Researcher: The target is a multiubiquitin domain-containing protein from Sulfurimonadaceae, or possibly one domain of it: MSNLENNRDNIPGKEKEFTIIIGANSFIYTEKEISYEKVVELAGVPVGENTMVTVAYERGEHGKSGNLVIGELVKVKEGMFFHVEPTNRS

The starting binder is an antibody Fv: VH: QVQLQQSGAELMNPGASVKISCKSTGYTFTDGDMEWVKQRPGHGLEWMGEIYPKNGDTNHNEKFKGKAIFTADASSNTAYMELSSLTSEDSAVYYCAREDDDTPGTMDYWGQGTLVTVSA VL: DVLMTQTPLSLPVSLGDQASISCRSSQTLDVLNVVTLLEWYLQKPGQSPKLLIYKASNRASGVPDRVSGSGSGTDFTLKISRVEAEDLGVYYCFQIYSYPPTFGGGTKLEIK

Structure prediction before any mutation:
Amino acid sequence: MSNLENNRDNIPGKEKEFTIIIGANSFIYTEKEISYEKVVELAGVPVGENTMVTVAYERGEHGKSGNLVIGELVKVKEGMFFHVEPTNRS
Amino acid sequence: QVQLQQSGAELMNPGASVKISCKSTGYTFTDGDMEWVKQRPGHGLEWMGEIYPKNGDTNHNEKFKGKAIFTADASSNTAYMELSSLTSEDSAVYYCAREDDDTPGTMDYWGQGTLVTVSA
Amino acid sequence: DVLMTQTPLSLPVSLGDQASISCRSSQTLDVLNVVTLLEWYLQKPGQSPKLLIYKASNRASGVPDRVSGSGSGTDFTLKISRVEAEDLGVYYCFQIYSYPPTFGGGTKLEIK
């Protein structure tokens, strides 16, 4: 950040802090979108060769929900929930 | 420096449709949700729904499904709300508002409002 | 939907008074006891609403220290320690915990 003098986003200002919930834990996330891979990383779920991991999200209680798949990004919303479930491969 | 400029007041006949525009300047249009809020005299403020302009995803207050359609045009930095089958209950001021990058979950920037009046 | 109940509906004051506005929600707005998803907005006469408070107690940029928010769970308060003319208007609480997000009915702060 401080070493990127060509970065136009290096202007001092308010810090971006989304509160997101992954499983039973809260996190501060500072980007506008989050990837499947990042959610799985934050969840701390061990991923083996024979384990599939599903990610579902909900934008606030009773809010719009969906699945987040490998390689996808989703818009982060304050108070957004993520559900990360290991599944058995068939 | 962020500005949301809405289209002007509308006087409409019952049963008609109206499309309200909300043009954004001073921030990256596709980086945040655009919110729509209704204000009727005596009824306060109601959240109608939102659109994420980057991909067109919408989320509606169930009360306004079938009444309001949200769209966005990234090439003109403009969000739209179309109201259909107008009745006197649709007479209100309608605001667009946007989430601030630095205060997530808030409506920190608001348009000036668009008065829609539906004749009896 | 989450019902947001504000009291009083109208709050007449003299300039320099302290003002206190109550907002109660029909369910908790606390997420895991780490964040409270309650906001306050002020609509001055003839203007669009303006954000004052987010996460129950954090002041938005440009909001003076005399304006403060407090509370958790279902019971929230906005206080103005010394009312100035710029504070007059209608105050709304707003919850973003449950969809649809909902506003309180408003409290009009006015000169008596």
């Amino acid at each position: 950040m401080s070493n990127l003098e060509n970065n136009r986003d290096n202007i001092p200002g308010k810090e971006k802090e989304f509160t997101i919930i992954i499983g039973a834990n809260s996190f501060i996330y500072t980007e506008k979108e989050i990837s499947y891979e990042k959610v799985v990383e934050l969840a701390g779920v061990p991923v083996g060769e024979n384990t599939m991991v599903t990610v579902a999200y909900e934008r606030g209680e009773h809010g719009k929900s969906g699945n987040l798949v490998i390689g996808e990004l989703v818009k982060v919303k304050e108070g957004m929930f993520f559900h990360v479930e290991p599944t058995n491969r068939s | 420096q962020v500005q949301l400029q809405q289209s002007g007041a509308e006087l409409m006949n019952p049963g008609a449709s109206v499309k309200i525009s909300c043009k954004s300047t001073g921030y990256t249009f596709t980086d945040g949700d655009m919110e729509w809020v209704k204000q009727r005299p005596g009824h306060g403020l109601e959240w109608m729904g939102e659109i994420y302009p980057k991909n067109g995803d919408t989320n509606h207050n169930e009360k306004f499904k079938g009444k309001a359609i949200f769209t966005a045009d990234a090439s003109s930095n403009t969000a739209y709300m179309e109201l259909s089958s107008l009745t006197s209950e649709d007479s209100a001021v309608y605001y667009c508002a946007r989430e601030d990058d630095d205060t997530p979950g808030t409506m920190d920037y608001w348009g000036q409002g668009t008065l829609v009046t539906v004749s009896a | 939907d989450v019902l947001m109940t504000q009291t009083p509906l109208s709050l007449p004051v003299s300039l320099g008074d302290q003002a206190s506005i109550s907002c109660r929600s029909s369910q908790t707005l606390d997420v895991l006891n780490v964040v409270t998803l309650l906001e306050w907005y002020l609509q001055k006469p003839g203007q669009s609403p303006k954000l004052l408070i987010y996460k129950a107690s954090n002041r938005a940029s440009g909001v003076p220290d005399r304006v403060s928010g407090s509370g958790s769970g279902t019971d929230f308060t906005l206080k103005i320690s010394r009312v100035e003319a710029e504070d007059l208007g209608v105050y709304y609480c707003f919850q973003i915990y449950s969809y649809p997000p909902t506003f309180g009915g408003g409290t009009k702060l006015e000169i008596k």

What does the site look like?

Modeller: The structures and every shift in binding come from computation, with nothing measured. Numbering runs sequentially along each chain. Binder residues carry HC or LC, for heavy or light chain, and unprefixed residues are the target's.

The site is highly charged. HC D33, HC E35 and HC E50 form salt bridges with K77, while HC E99 pairs with K75 on the same strand. The light chain's CDR-L3 lies along the loop around E61, and CDR-L1 rests on T19 and I21.

Researcher: What happens with HC T58V and LC V35P?

Modeller: They bring a large predicted loss. In the parent sequence, HC T58 in CDR-H2 hydrogen-bonds to K64 through its backbone, and LC V35 sits against T19. The mutant has no reliable pose, so its contacts are unknown. Proline might distort CDR-L1, but the effects of these edits cannot be separated.

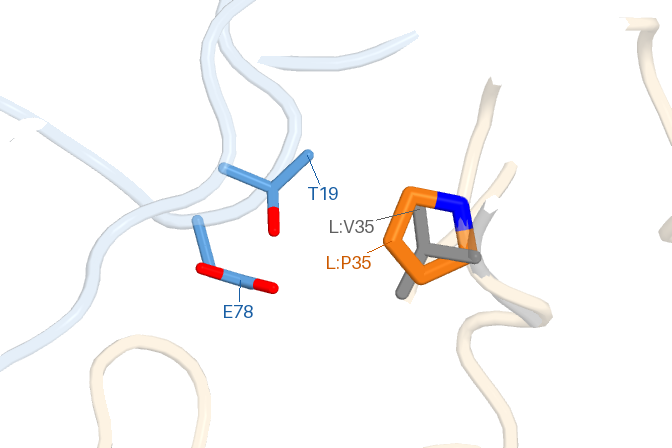
LC V35P, laid onto the parent pose near T19 and E78, with the old side chain gray, the new one orange and target residues blue. Only one of the repeated predictions is pictured each time, with dashes for its possible hydrogen bonds; a bond that most other predictions lack is treated as absent in the text.

Researcher: And HC D102E with LC V35H/L37H?

Modeller: Predicted affinity is far lower, and the binding mode is uncertain. HC D102 in CDR-H3 originally touches K14, while LC V35 and LC L37 lie against T19 and E78. Polar histidine rings may fit poorly where those aliphatic side chains sit.

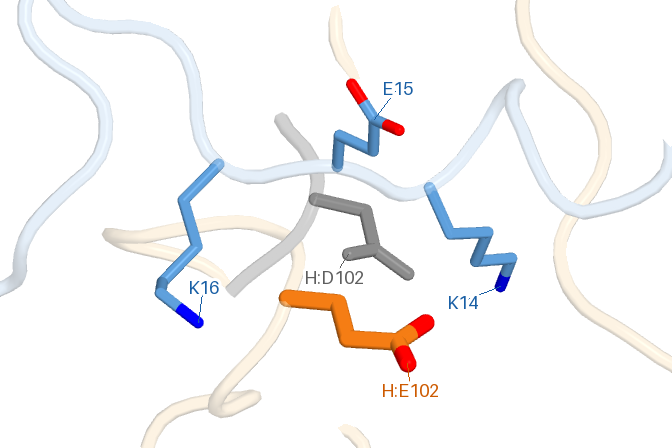
HC D102E with target residues K14, E15 and K16.

Researcher: How about HC E99S and LC L37V?

Modeller: That pair is predicted to destabilize the complex greatly. Serine cannot supply the salt bridge from HC E99 to K75, and valine has less reach toward E78 than LC L37. Either could matter, though no dependable structure shows which.

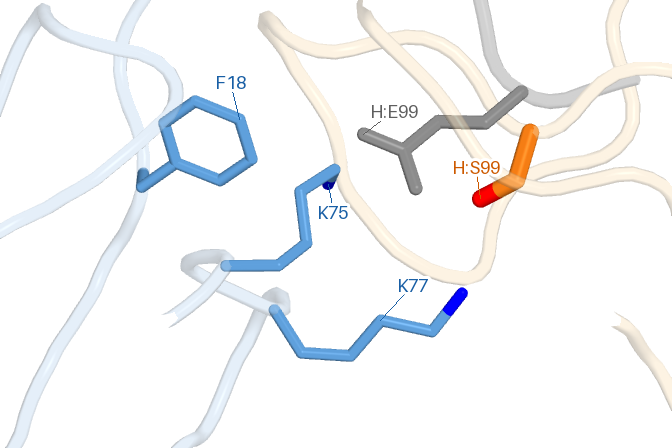
HC E99S laid onto the parent pose, with F18, K75 and K77.

Researcher: What do HC E50D/D100V and LC Y97P do?

Modeller: The predicted loss is large, with no settled pose. HC E50 pairs with K77 in the parent, and aspartate keeps the charge but shortens its reach. HC D100 has no lasting target contact. LC Y97 shares a backbone hydrogen bond with E61, which proline could upset by reshaping CDR-L3.

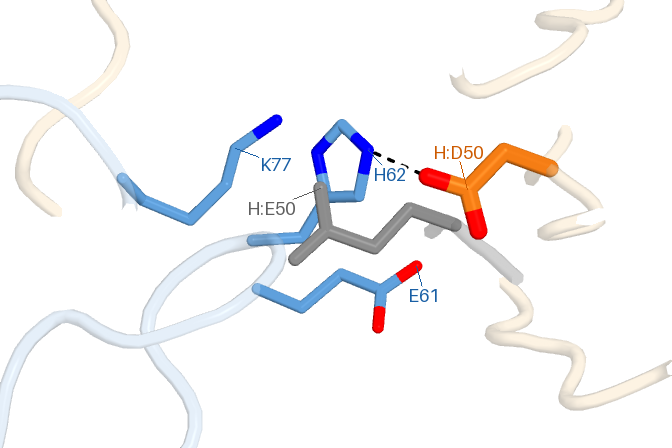
HC E50D with target residues E61, H62 and K77.

Researcher: What about HC E99Y/D100S with LC L37K?

Modeller: Predicted affinity is much lower. Tyrosine removes the charge that HC E99 offers K75, while the HC D100 edit affects no steady contact. A lysine replacing LC L37 beside E78 looks complementary, but the mutant cannot be placed reliably, so there is no evidence that such a pair forms.

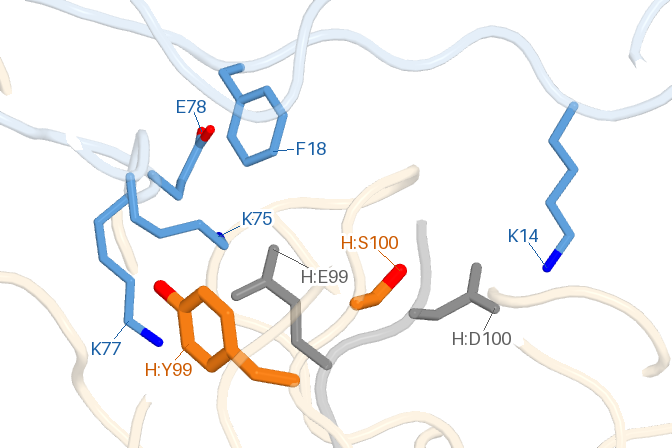
HC E99Y/D100S laid onto the parent pose, with K14, F18, K75, K77 and E78.

Researcher: And HC D102T with LC Y97I?

Modeller: Predicted affinity is essentially unchanged, and the parent sequence stays. HC T102 only grazes K14 and E15, where aspartate rests against K14. LC I97 loses the packing against E61 but keeps the backbone hydrogen bond, suggesting that the main chain matters more here than the aromatic ring.

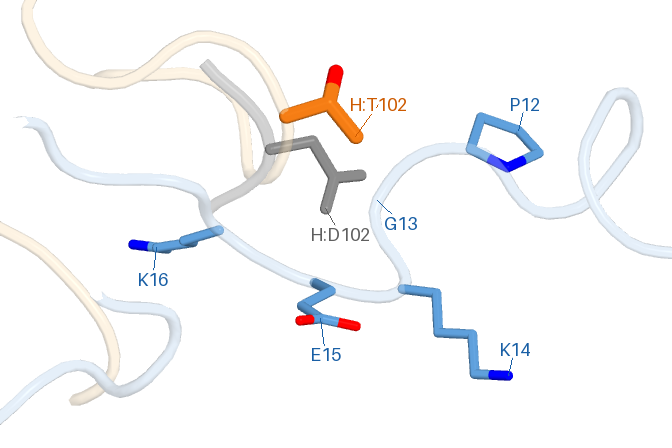
HC D102T with the target stretch from P12 to K16.

Researcher: How does HC D33W fare with LC K55Q/S61Y?

Modeller: It is predicted to destabilize the complex severely, leaving no trustworthy pose. The edits remove the charges behind the salt bridges from HC D33 to K77 and from LC K55, in CDR-L2, to E78. LC S61 has no regular target partner. Lost charge pairing is a plausible cause, as is tryptophan's bulk.

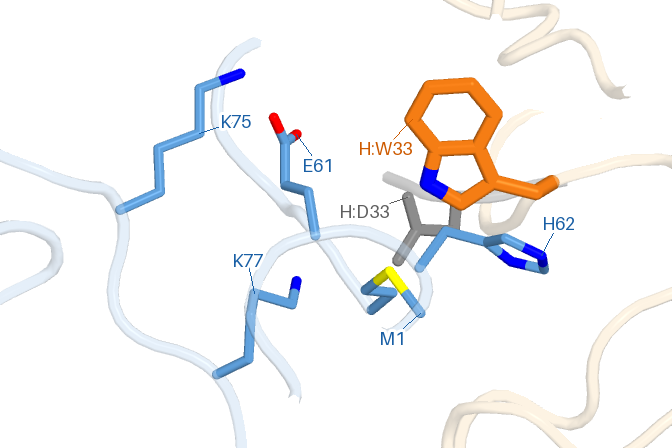
HC D33W with target residues including E61, H62, K75 and K77.

Researcher: What comes of HC E50W/D102Y?

Modeller: A large predicted loss. Aromatic rings replace the acids that meet K77 and K14. Their new contacts cannot be assigned, but a bulkier, less negative surface probably suits this lysine-rich face poorly.

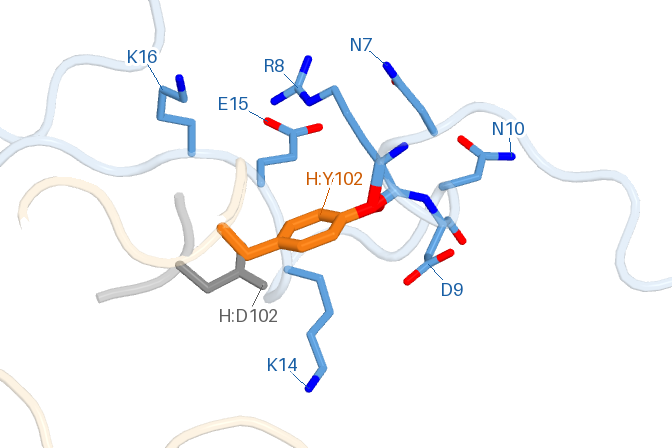
HC D102Y with target residues N7 to N10 and K14 to K16.

Researcher: And HC D101E/T106L?

Modeller: This gives a predicted gain, and the mutant becomes the parent sequence. HC D101 lies against K16 and pairs with K32, whereas glutamate merely brushes K16. HC L106 lightly touches K77, where threonine has no steady contact.

Elsewhere, the HC D100 backbone gains a hydrogen bond to K16, and LC K55 gains one to the E17 backbone. HC D102 loses its packing against K14, as does HC P104 against E17 and F18. The edited residues' own contacts do not explain the gain; CDR-H3 may settle differently, and neither edit can be credited alone.

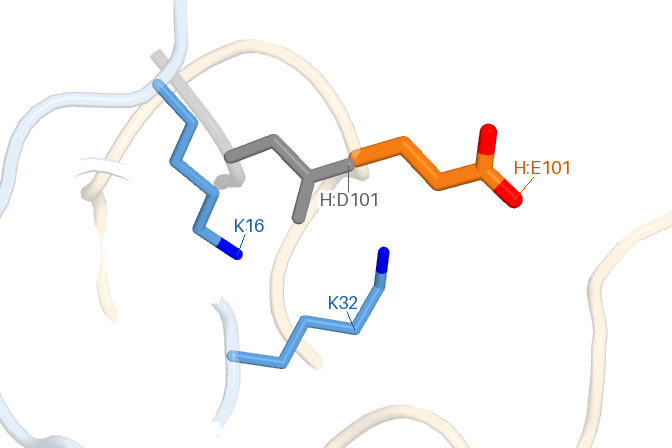
HC D101E with target residues K16 and K32.

Researcher: From that parent, what about HC Y52L/D102R and LC L37T?

Modeller: Predicted affinity is far lower, with no clear pose. HC Y52 in CDR-H2 hydrogen-bonds to E33 and leans on K75, a double role that leucine cannot fill. Arginine puts positive charge where HC D102 skims K14, E15 and K16, and threonine shortens the side chain against E78. Any of these could contribute.

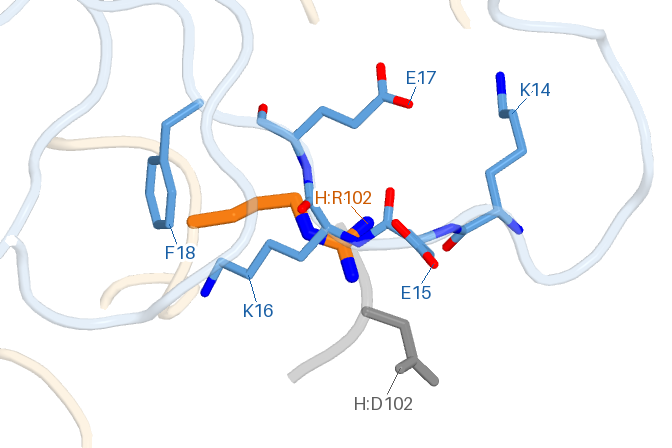
HC D102R laid onto the parent pose, with target residues K14 to F18.

Researcher: How do HC D33Q/E99D and LC S98N turn out?

Modeller: They produce a large predicted loss, and the binder shifts. HC Q33 meets E61 and H62 instead of K77. HC D99 loses glutamate's salt bridges to K16 and K75, and LC N98 trades serine's hydrogen bonds with E61 for a faint touch on R59. HC E35 and HC E50 also release K77. Length may matter as well as charge at HC 99, although the accompanying edits cloud that inference.

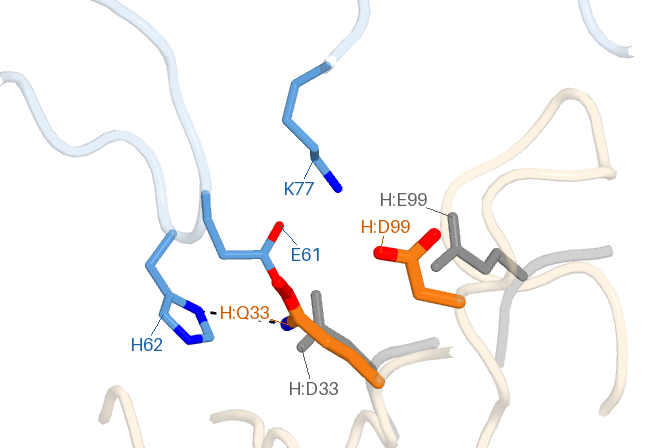
HC D33Q/E99D with E61, H62 and K77, the old binder laid onto the new pose.

Researcher: And HC E50D/D102E with LC Q27K?

Modeller: This mutant is predicted to destabilize the complex strongly. In an altered pose, HC D50 leaves K77 for H62 and sits near the like-charged E61, as does HC D33. LC K27 loses glutamine's hydrogen bond to E61 without forming a salt bridge. HC E102 does settle against K14, but HC D57 parts from K64. Crowding acids around E61 is probably costly.

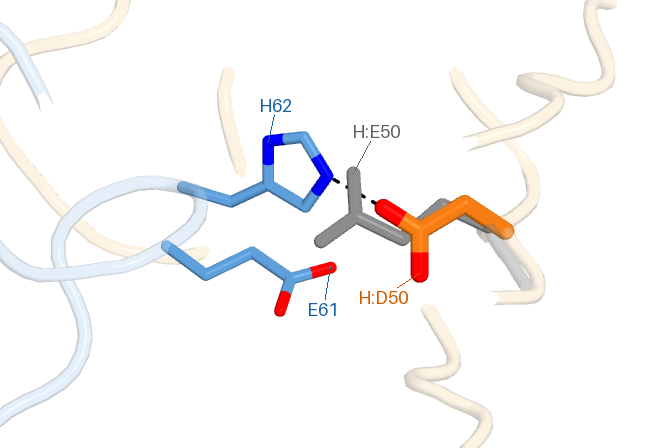
HC E50D with E61 and H62, the old binder laid onto the new pose.

Researcher: What does HC Y52L do with LC N58W?

Modeller: Predicted affinity is lower. HC L52 gives up E33 and K75 and only grazes E61 and H62. LC W58 reaches R8, where asparagine has no stable partner, but the binder moves and HC D33 and HC E35 lose K77. The tyrosine may help hold the original orientation.

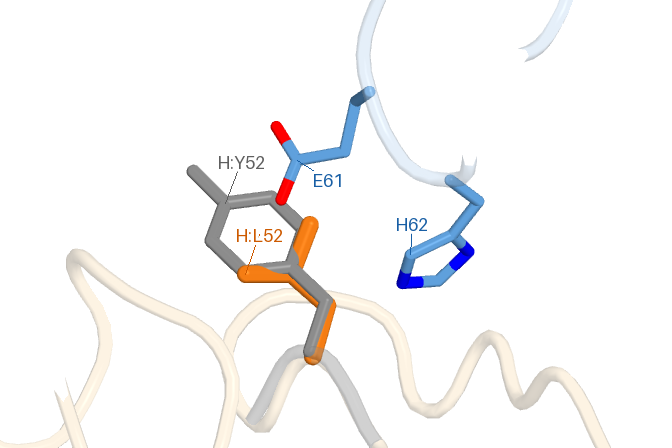
HC Y52L with E61 and H62, the old binder laid onto the new pose.

Researcher: And HC Y52D with LC Y99M?

Modeller: The result is a predicted loss, with a displaced pose. HC D52 forms a salt bridge to K75 but loses the E33 hydrogen bond and presses against acidic E61. LC Y99 covers R59, G60 and G63 and bonds backbone to backbone with E61, whereas methionine touches just H62 and G63. The new salt bridge apparently cannot replace what the tyrosines provide.

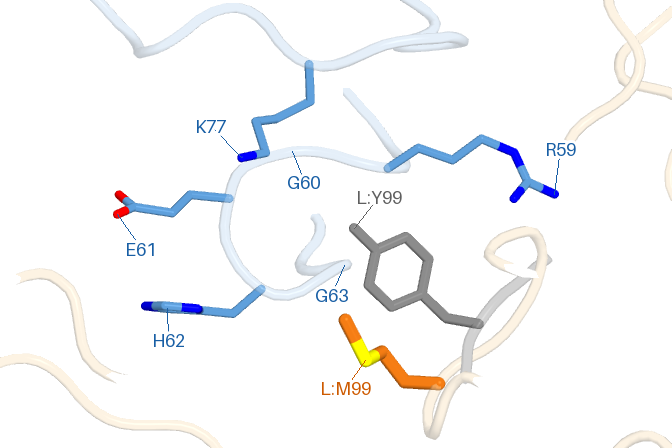
LC Y99M with the target loop from R59 to G63, and K77.

Researcher: What about HC K54N/T103K and LC Q27N?

Modeller: Here the predicted loss is large. HC N54 drops lysine's salt bridge to E33, and LC N27 drops the hydrogen bond to E61, perhaps because asparagine is too short. HC K103 skims K16 as threonine does, but now with a like charge. The pose changes too, separating HC Y52 from E33 and both HC E35 and HC E50 from K77.

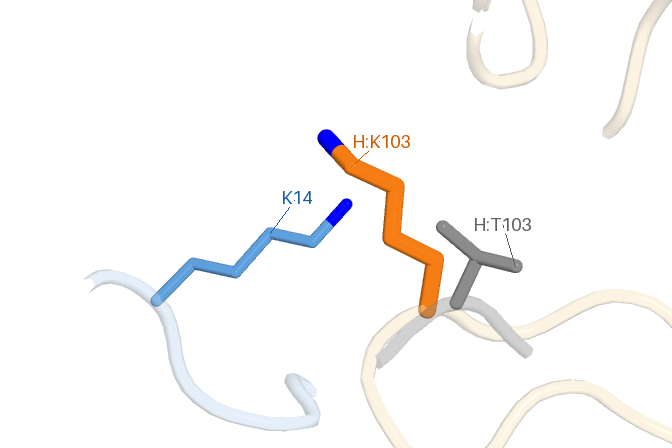
HC T103K with K14, the old binder laid onto the new pose.

Researcher: How does LC N33D/I96T/P101Q fare?

Modeller: It is predicted to stabilize the complex and becomes the parent sequence. LC I96 rests against E78, while its replacement hydrogen-bonds to K77 through the backbone. LC Q101 also hydrogen-bonds to K77, where proline has no steady contact. LC 33 has no consistent partner before or after.

K77 gives up its salt bridges to HC D33, HC E35 and HC E50. HC D33 now pairs with R59, HC N59 bonds to the K64 backbone, and LC Y99 adds contact with H62. By taking up K77, CDR-L3 may free heavy-chain acids for other partners, though no single edit is isolated.

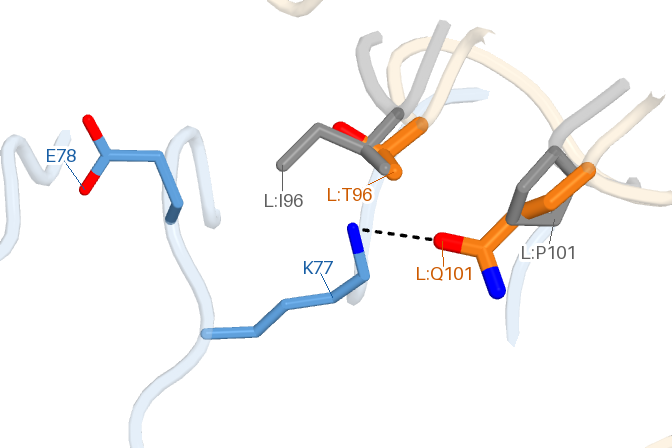
LC I96T/P101Q with target residues K77 and E78.

Researcher: And LC V35L/S98Y on that background?

Modeller: Predicted affinity is lower. LC L35 touches T19 and E78 just as valine does. LC Y98 still lies against E61 but lacks serine's hydrogen bonds to its side chain and backbone. LC Y97 gains contact with F81, yet the bonds from LC Q27 to E61, LC K55 to E17 and LC Q101 to K77 disappear. Added bulk seems to disturb this polar network.

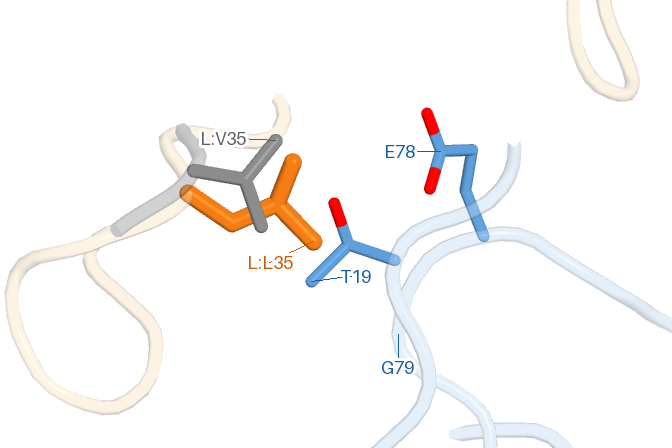
LC V35L with target residues T19, E78 and G79.

Researcher: Which design comes out best overall?

Modeller: The one carrying HC D101E/T106L and LC N33D/I96T/P101Q. Its predicted affinity is far higher than the starting design's, with moderate confidence in the modelled interface. Its sequence is: VH: QVQLQQSGAELMNPGASVKISCKSTGYTFTDGDMEWVKQRPGHGLEWMGEIYPKNGDTNHNEKFKGKAIFTADASSNTAYMELSSLTSEDSAVYYCAREDEDTPGLMDYWGQGTLVTVSA VL: DVLMTQTPLSLPVSLGDQASISCRSSQTLDVLDVVTLLEWYLQKPGQSPKLLIYKASNRASGVPDRVSGSGSGTDFTLKISRVEAEDLGVYYCFQTYSYPQTFGGGTKLEIK

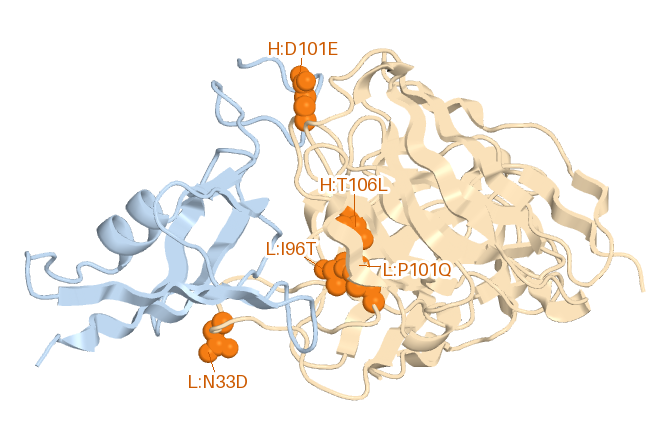
The final complex, with the target pale blue, the binder pale orange and side chains that differ from the start as orange spheres.

Researcher: So what does this target want from a binder?

Modeller: The predictions favor an acidic heavy-chain surface facing the target's basic residues: HC D33 for R59 and K75, HC E50 for R59, HC E99 for K16 and K75, HC D31 for K32 and HC D57 for K64. HC Y52 and HC K54 supply a hydroxyl and a positive charge for E33.

On the light chain, they favor hydrogen-bonding partners: LC T96 and LC Q101 for K77, and LC Q27 and a small LC S98 for E61, with LC Y99 spread along that loop. Aliphatic LC V31, LC L32, LC V35 and LC L37 cover I21, T19 and E78, and LC K55 pairs with E78.

Because every mutant combines edits, warnings about individual positions are inferences. Still, the predictions argue against shortening or neutralizing HC E50 and HC E99, replacing HC Y52, putting proline at LC 35 or LC 97, and forcing large aromatics into the charged and hydrogen-bonded center of the interface.